Biochemist: The target is the catalytic chain of chloroplast ferredoxin-thioredoxin reductase, from Pentapetalae: MNWSCSTATTCGISSSSSCFSCPPKTPSFRSVIRASKVEPSDKSVEIMRKFSEQYARKSGTYFCVDKGVTSVVIKGLADHKDSLGAPLCPCRHYDDKAAEAGQGFWNCPCVPMRERKECHCMLFLTPDNDFAGKDQTISLEEIRETTANM

The starting design is an 85-residue minibinder: SLRAVEIARRMALRRLREFFKDKDVEFRVRIEMEMYGDFIIEIDIEVEIFYDKKDDEKGFRRIERETYELAVKLQDEIREYLLNN

This is the structural model for those sequences.
């Protein structure tokens, strides 16, 4: 099983008709069009938000009735992704976060969650959990509003 | 996965080649796919265009805008296809 927390794959494709290796000479106009809509400062939050929504659906789990919990956890995962290179669980104390992020046991979705549906952050809750809400979605705006002063 | 990236590349190239075939534009496309485990979280399409019609800045800006609109549409279409297949 692949335990990697994030894989970014970059592929460069030059797609002029039959001349794959023929670079443009000196065009009259040149532009690079990037279709991304998300501000760079929110990129990791958006990644972790989308991941959380997808994983909740795949695992049959729900976000907390208190979406503030959901928002704080997603922001924490994003912060760890940025600072450690991996979305280490934000809800635990670690003596050495970099070592734990390298080990991977507590990188979301952590081993307890994948094996037993035990989420210590209350991010992914089984339907029989008293704190499980009915939602498997959360907007970027909700996360921003909750975490604006944190 | 390598398979998901190859599918995305082929889908994007087919649509972009058809779009540009009559527009005097050479192009390059770069696809970044942000994945976590088996999840395809984000597809980012970057299209570099080269336009050789001297003194036709208005035509160039129109092509720029249309390319952006197509690239946004392609990101959504490819993500949806990969999530359903």
């Amino acid at each position: 099983m692949n335990w990697s927390c994030s894989t970014a794959t970059t592929c460069g494709i030059s797609s002029s008709s039959s001349c794959f290796s023929c670079p443009p000479k000196t065009p009259s106009f040149r532009s690079v069009i990037r279709a991304s809509k998300v501000e760079p400062s929110d990129k990791s939050v958006e990644i972790m938000r989308k991941f959380s929504e997808q994983y909740a659906r795949k695992s049959g789990t729900y976000f907390c009735v208190d979406k503030g919990v959901t928002s704080v956890v997603i922001k924490g995962l994003a912060d760890h992704k940025d600072s450690l290179g991996a979305p280490l669980c934000p809800c635990r104390h670690y003596d050495d976060k970099a070592a734990e992020a390298g080990q991977g046991f507590w990188n979301c979705p952590c081993v307890p969650m994948r094996e037993r549906k035990e989420c210590h952050c209350m991010l992914f809750l089984t339907p029989d959990n008293d704190f499980a809400g009915k939602d498997q979605t959360i907007s970027l705006e909700e996360i921003r509003e909750t975490t604006a002063n944190m | 996965s390598l398979r998901a990236v190859e599918i995305a590349r082929r889908m994007a190239l087919r649509r972009l080649r058809e779009f540009f075939k009559d527009k005097d534009v050479e192009f390059r496309v770069r696809i970044e796919m942000e994945m976590y485990g088996d999840f395809i979280i984000e597809i980012d399409i970057e299209v570099e265009i080269f336009y050789d019609k001297k003194d036709d800045e208005k035509g160039f800006r129109r092509i720029e805008r249309e390319t952006y609109e197509l690239a946004v549409k392609l990101q959504d279409e490819i993500r949806e296809y990969l999530l359903n297949n």

Where do they meet?

Structural biologist: The binder's second strand pairs with target F29 to A35, flanked by its second helix, and also meets a target helix bearing K43, I47 and F51. All structures and outcomes here are computed, reflecting a model's assessment of the interface rather than measurements.

Biochemist: Take the binder changes R to E at position 9 and D to Q at position 52.

Structural biologist: R9, in the first helix, touches target C11 and I13; loop residue D52 makes a backbone hydrogen bond to target S28. The candidate comes out ahead in the prediction and becomes the incumbent, on which further changes build. E9 hydrogen-bonds to target T10, while Q52 adds packing against target P27. Either could help.

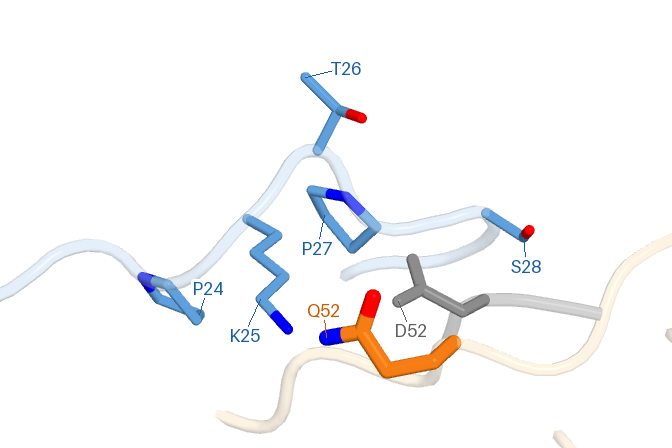
D to Q at position 52, old side chain gray and new orange, with target P27 and S28 in blue. Each close-up shows one of several predicted models, with close polar atoms joined by dashes; only those that persist from model to model count as bonds in the text.

Biochemist: What about I to F at position 40, D to E at position 44 and K to L at position 54?

Structural biologist: On the second strand, I40 grazes target Q54 and D44 pairs with target K43; loop residue K54 brushes target S28. The set is predicted to be beneficial and is kept. F40 nestles against target W3, I47, K50, F51 and Q54, E44 bridges target R34 and K43, and L54 has no lasting partner. The broader ring and longer acid plausibly reach more surface.

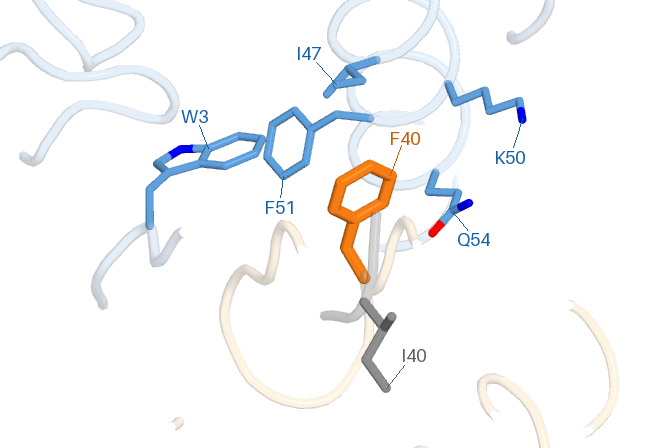
I to F at position 40, with target W3, I47 and F51.

Biochemist: And F to A at position 20, F to K at position 50 and Y to V at position 68?

Structural biologist: F20 skims target S14, F50 rests on target P23, P27 and R30, and second-helix Y68 covers target I33 to A35. This candidate is far less likely to bind, by the model. K50 puts positive charge beside target R30, and V68 reaches only target I33, suggesting repulsion and lost packing.

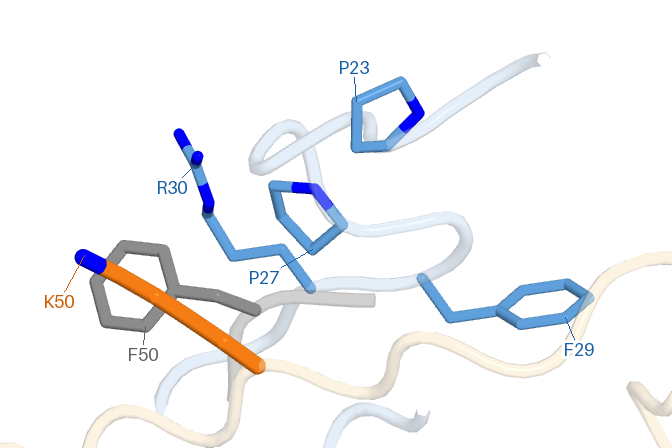
F to K at position 50, with target P27 and R30.

Biochemist: How about E to W at position 32, E to L at position 34 and E to Y at position 48?

Structural biologist: These strand glutamates form salt bridges with target K43, K81 and R30, respectively. The prediction puts the candidate far behind. The replacements pack against target residues including C5, I47 and V32, which apparently cannot compensate for the missing charge pairs.

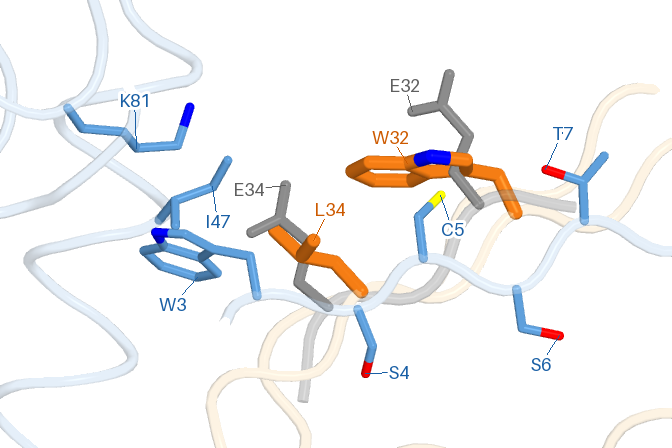
E to W at position 32 and E to L at position 34, with target C5, I47 and K81.

Biochemist: Consider M to S at position 33, F to L at position 40 and E to Y at position 64.

Structural biologist: M33 pairs backbones with target S6, F40 lies against the target helix, and E64 hydrogen-bonds to target S31. Together they are predicted to be strongly deleterious. The binder shifts, losing both bonds and the ring's packing; any of these losses could matter.

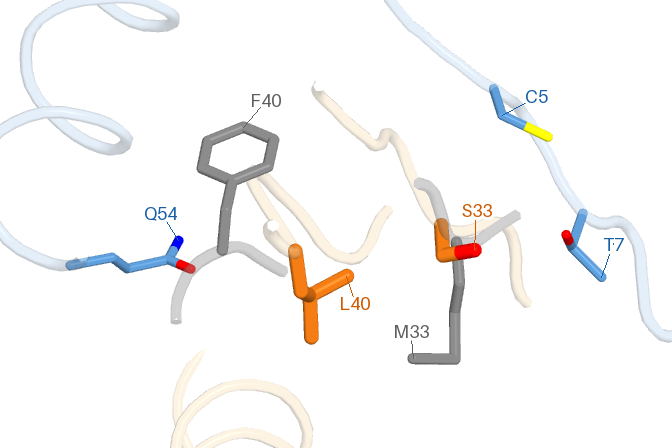
F to L at position 40 and M to S at position 33, with target C5, T7 and Q54, the old binder overlaid on the new pose.

Biochemist: What of E to N at position 9, K to S at position 21 and F to L at position 40?

Structural biologist: E9 bonds to target T10, K21 grazes target S14, and F40 covers the patch around target F51. The candidate falls far behind in the prediction. The model cannot place it reliably, though removing the ring again makes position 40 a suspect.

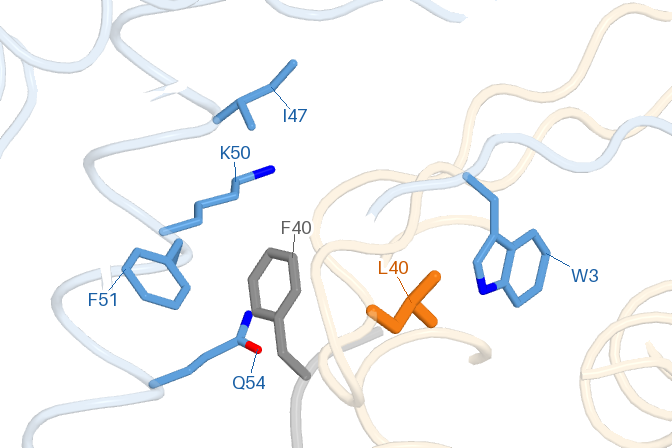
F to L at position 40, with target I47, K50 and F51.

Biochemist: And E to N at position 9, I to R at position 45 and E to W at position 48?

Structural biologist: E9 contacts target T10, I45 pairs backbones with target A35, and E48 bridges to target R30. Binding is much less likely, by the model, and no dependable arrangement emerges. Disturbed pairing along the second strand is one possibility.

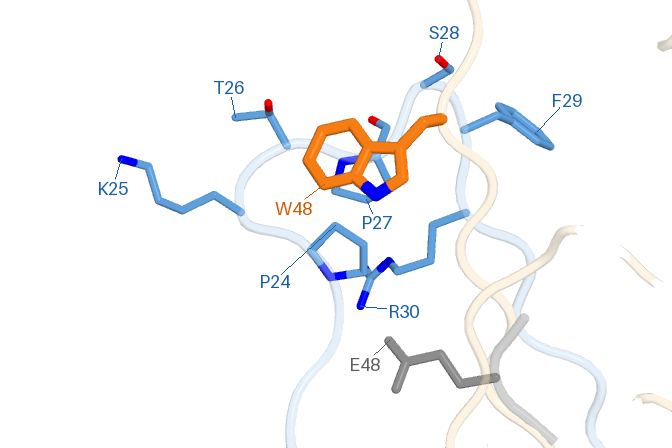
E to W at position 48, overlaid on the earlier pose, with target F29 and R30.

Biochemist: Take D to I at position 24, R to K at position 28 and E to K at position 48.

Structural biologist: D24 brushes target S14 and S15, R28 touches target T9 and C11, and E48 pairs with target R30. The predicted effect is severely deleterious. The placement is uncertain, but reversing the charge facing target R30 could cause repulsion.

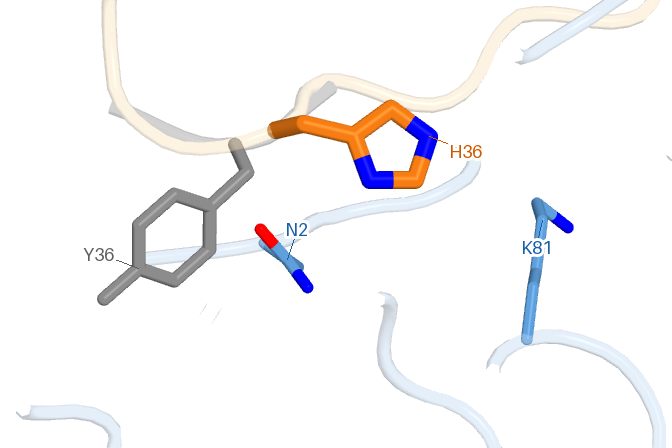
Y to H at position 36, with target N2 and K81, the old binder overlaid on the new pose.

Biochemist: How does that compare with D to T at position 24, Y to H at position 36 and E to Q at position 46, the candidate that precedes it?

Structural biologist: D24 skims the same target serines, first-strand Y36 contacts target M1 to W3, F51, P109 and R114, and E46 lies on target V32 and R34. This set comes out far behind the incumbent in the prediction. Q46 preserves its packing, whereas H36 makes only glancing contacts, so the smaller ring may be responsible.

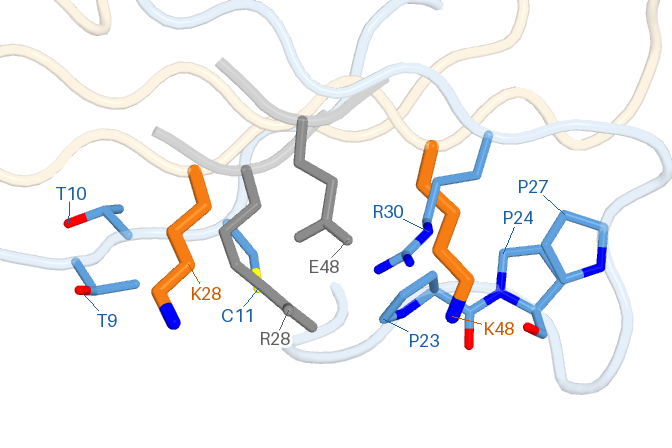
E to K at position 48 and R to K at position 28, overlaid on the earlier pose, with target T9, C11 and R30.

Biochemist: What about R to K at position 17, I to K at position 45 and I to Q at position 49?

Structural biologist: R17 lightly touches the target around I13, while I45 and I49 pair backbones with target A35 and S31. The model finds this candidate far less likely to bind and gives no trustworthy placement. Isoleucine favors strands, so replacing both may loosen the pairing edge.

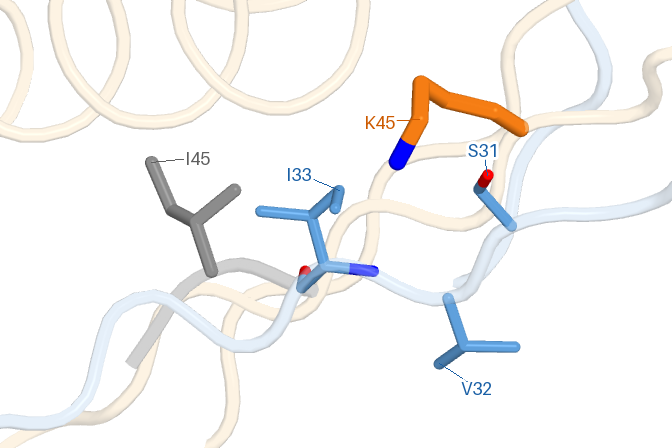
I to K at position 45, overlaid on the earlier pose, with target S31 to I33.

Biochemist: And V to L at position 5, E to N at position 42 and F to W at position 50?

Structural biologist: V5 touches target S6 and A8, E42 meets target I47 and K50, and F50 covers target P23, P27 and R30. This candidate is more likely to bind, by the model, and becomes the incumbent. L5 lies against target S6 and T7, N42 gives up the salt bridge to target K50, and W50 rests on target R30. Elsewhere, binder Y36 gains target I47 and M48, and binder D38 pairs with target K58, so the benefit may be partly indirect.

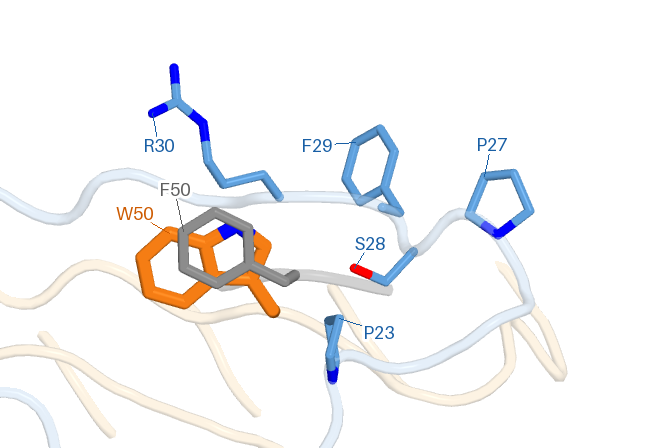
F to W at position 50, with target P27 and R30.

Biochemist: Consider S to D at position 1, L to V at position 5 and E to R at position 9.

Structural biologist: S1 has no stable partner, L5 meets target S6 and T7, and E9 now only grazes target T7 and T9. The candidate comes out behind in the prediction. D1 gains a backbone bond to target S6, but V5 hardly reaches the target and R9 holds nothing, perhaps loosening the first helix's grip.

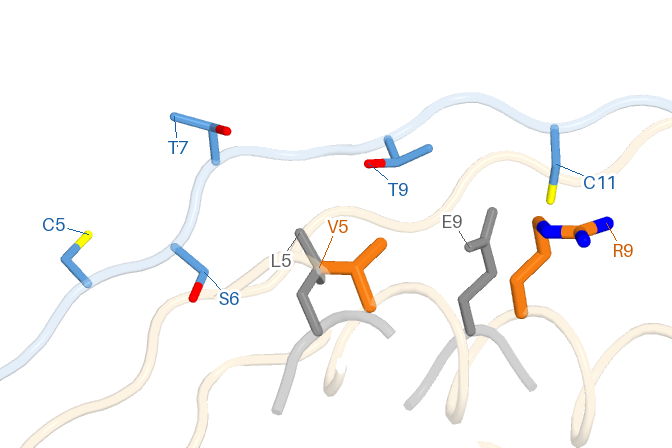
L to V at position 5 and E to R at position 9, with target S6, T7 and T9.

Biochemist: How about V to I at position 25 and F to W at position 27?

Structural biologist: On the first strand, V25 lacks a regular contact and F27 brushes target C11 and I13. The pair is predicted to be deleterious. W27 pairs backbones with target G12, but binder Y36 and N42 lose target I47, which may outweigh that gain.

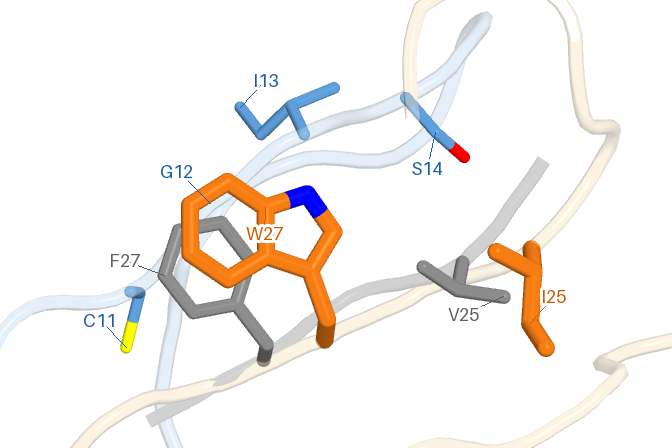
V to I at position 25 and F to W at position 27, with target C11 to S14.

Biochemist: Take E to L at position 9, I to R at position 45 and Y to L at position 51.

Structural biologist: E9 skims target T7 and T9; I45 and Y51 pair backbones with target A35 and F29. Predicted binding is far less likely, with no reliable arrangement. A positive residue at position 45 is again suspect, though never changed alone.

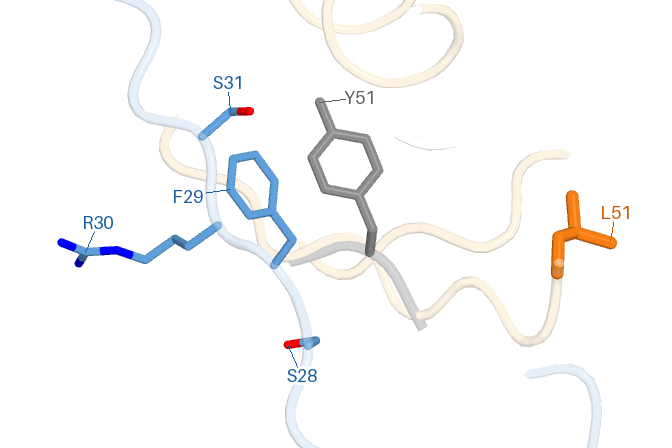
Y to L at position 51, overlaid on the earlier pose, with target F29 and S31.

Biochemist: And L to I at position 5 with V to L at position 47?

Structural biologist: L5 touches target S6 and T7; V47 pairs backbones with target I33. The prediction places this behind the incumbent. Those contacts survive, but binder Y51 loses target S31, possibly an indirect cost of altered side-chain shape.

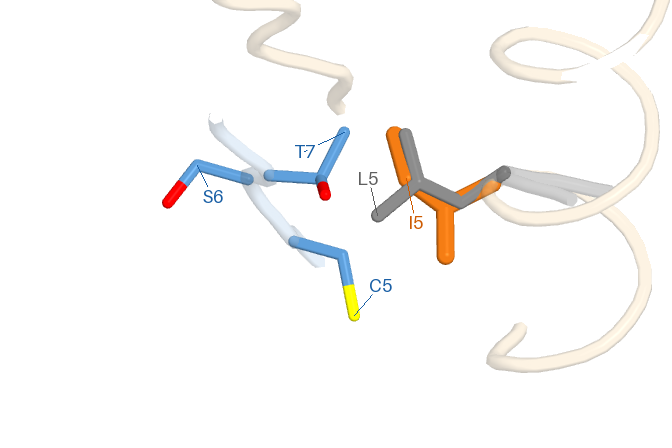
L to I at position 5, with target C5 to T7.

Biochemist: What of F to E at position 27, Y to Q at position 51 and T to F at position 67?

Structural biologist: F27 grazes target C11 and I13, Y51 packs against target F29 and hydrogen-bonds to target S31, and T67 touches target I33. These changes are predicted to be highly deleterious. E27 is unengaged, F67 retains its contact, and Q51 keeps only backbone pairing, suggesting that the tyrosine side chain matters.

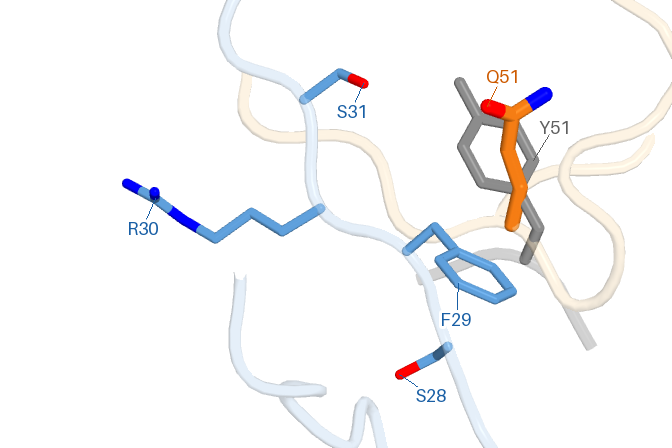
Y to Q at position 51, with target F29 and S31.

Biochemist: Consider L to V at position 5, E to D at position 26 and Y to F at position 36.

Structural biologist: L5 meets target S6 and T7, E26 brushes target I13, and Y36 covers target I47, M48 and F51. The candidate lands far behind in the prediction. V5 moves to target W3 and C5, and F36 loses target M48. These modest differences hardly explain so large a drop.

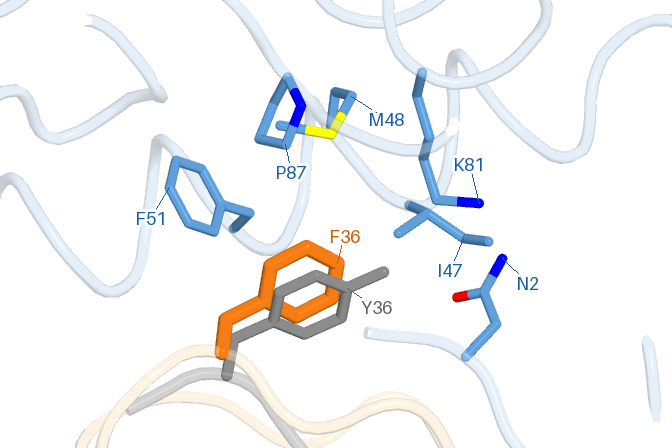
Y to F at position 36, with target I47, M48 and F51.

Biochemist: What about S to W at position 1 and M to F at position 35?

Structural biologist: S1 is unengaged, and first-strand M35 skims target N2 and W3. By the model, binding becomes much less likely. Neither ring finds a lasting partner, and binder E32 and E34 lose their salt bridges to target K43 and K81, a possible cause.

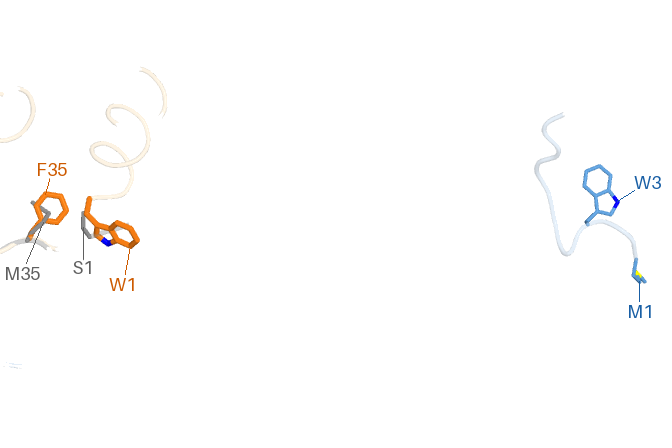
S to W at position 1 and M to F at position 35, with target M1 and W3.

Biochemist: And F to M at position 20, E to Y at position 34 and N to M at position 42?

Structural biologist: F20 has no persistent contact, E34 pairs with target K81, and N42 touches target I47. This comes out far behind in the prediction. Y34 hydrogen-bonds to target K43, and both it and M42 pack against target I47, but the same salt bridges vanish. Packing again seems a poor substitute.

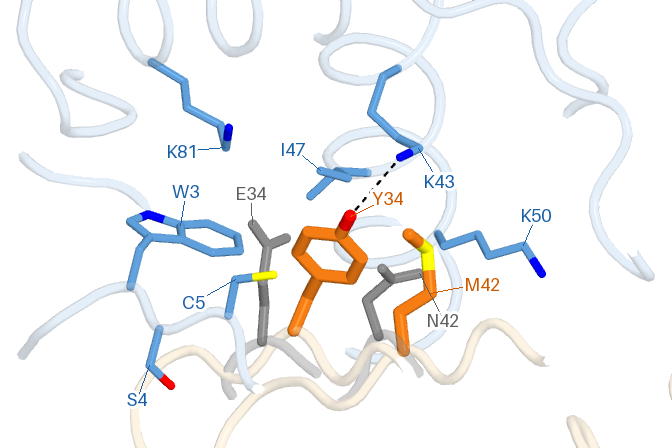
E to Y at position 34 and N to M at position 42, with target K43, I47 and K81.

Biochemist: Which design is best overall?

Structural biologist: The incumbent carrying L5, E9, F40, N42, E44, W50, Q52 and L54 is far more likely to bind than the start, by the model: SLRALEIAERMALRRLREFFKDKDVEFRVRIEMEMYGDFFINIEIEVEIWYQKLDDEKGFRRIERETYELAVKLQDEIREYLLNN

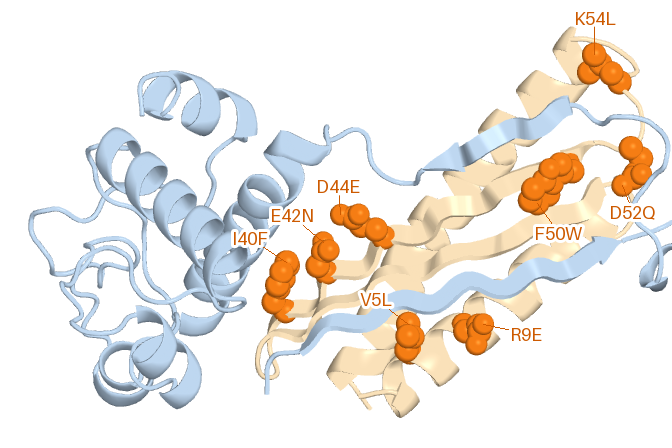
The final complex, target pale blue and binder pale orange, with side chains that differ from the start as orange spheres.

Biochemist: What does this target want from a binder?

Structural biologist: The changes come in groups, so individual roles are inferred. The predictions favor a strand pairing with target F29 to A35 through binder I45, V47, I49 and Y51, supported by E64 and Y68. They favor binder aromatics Y36, F39 and F40 around target F51, and an aromatic at position 50 against target R30. Acids at binder positions 32, 34, 38, 44, 46 and 48 complement the target's lysines and arginines. They disfavor positive charge at binder positions 45, 48 and 50, trading salt bridges for bulk, and shrinking the aromatics at positions 36, 40, 51 and 68.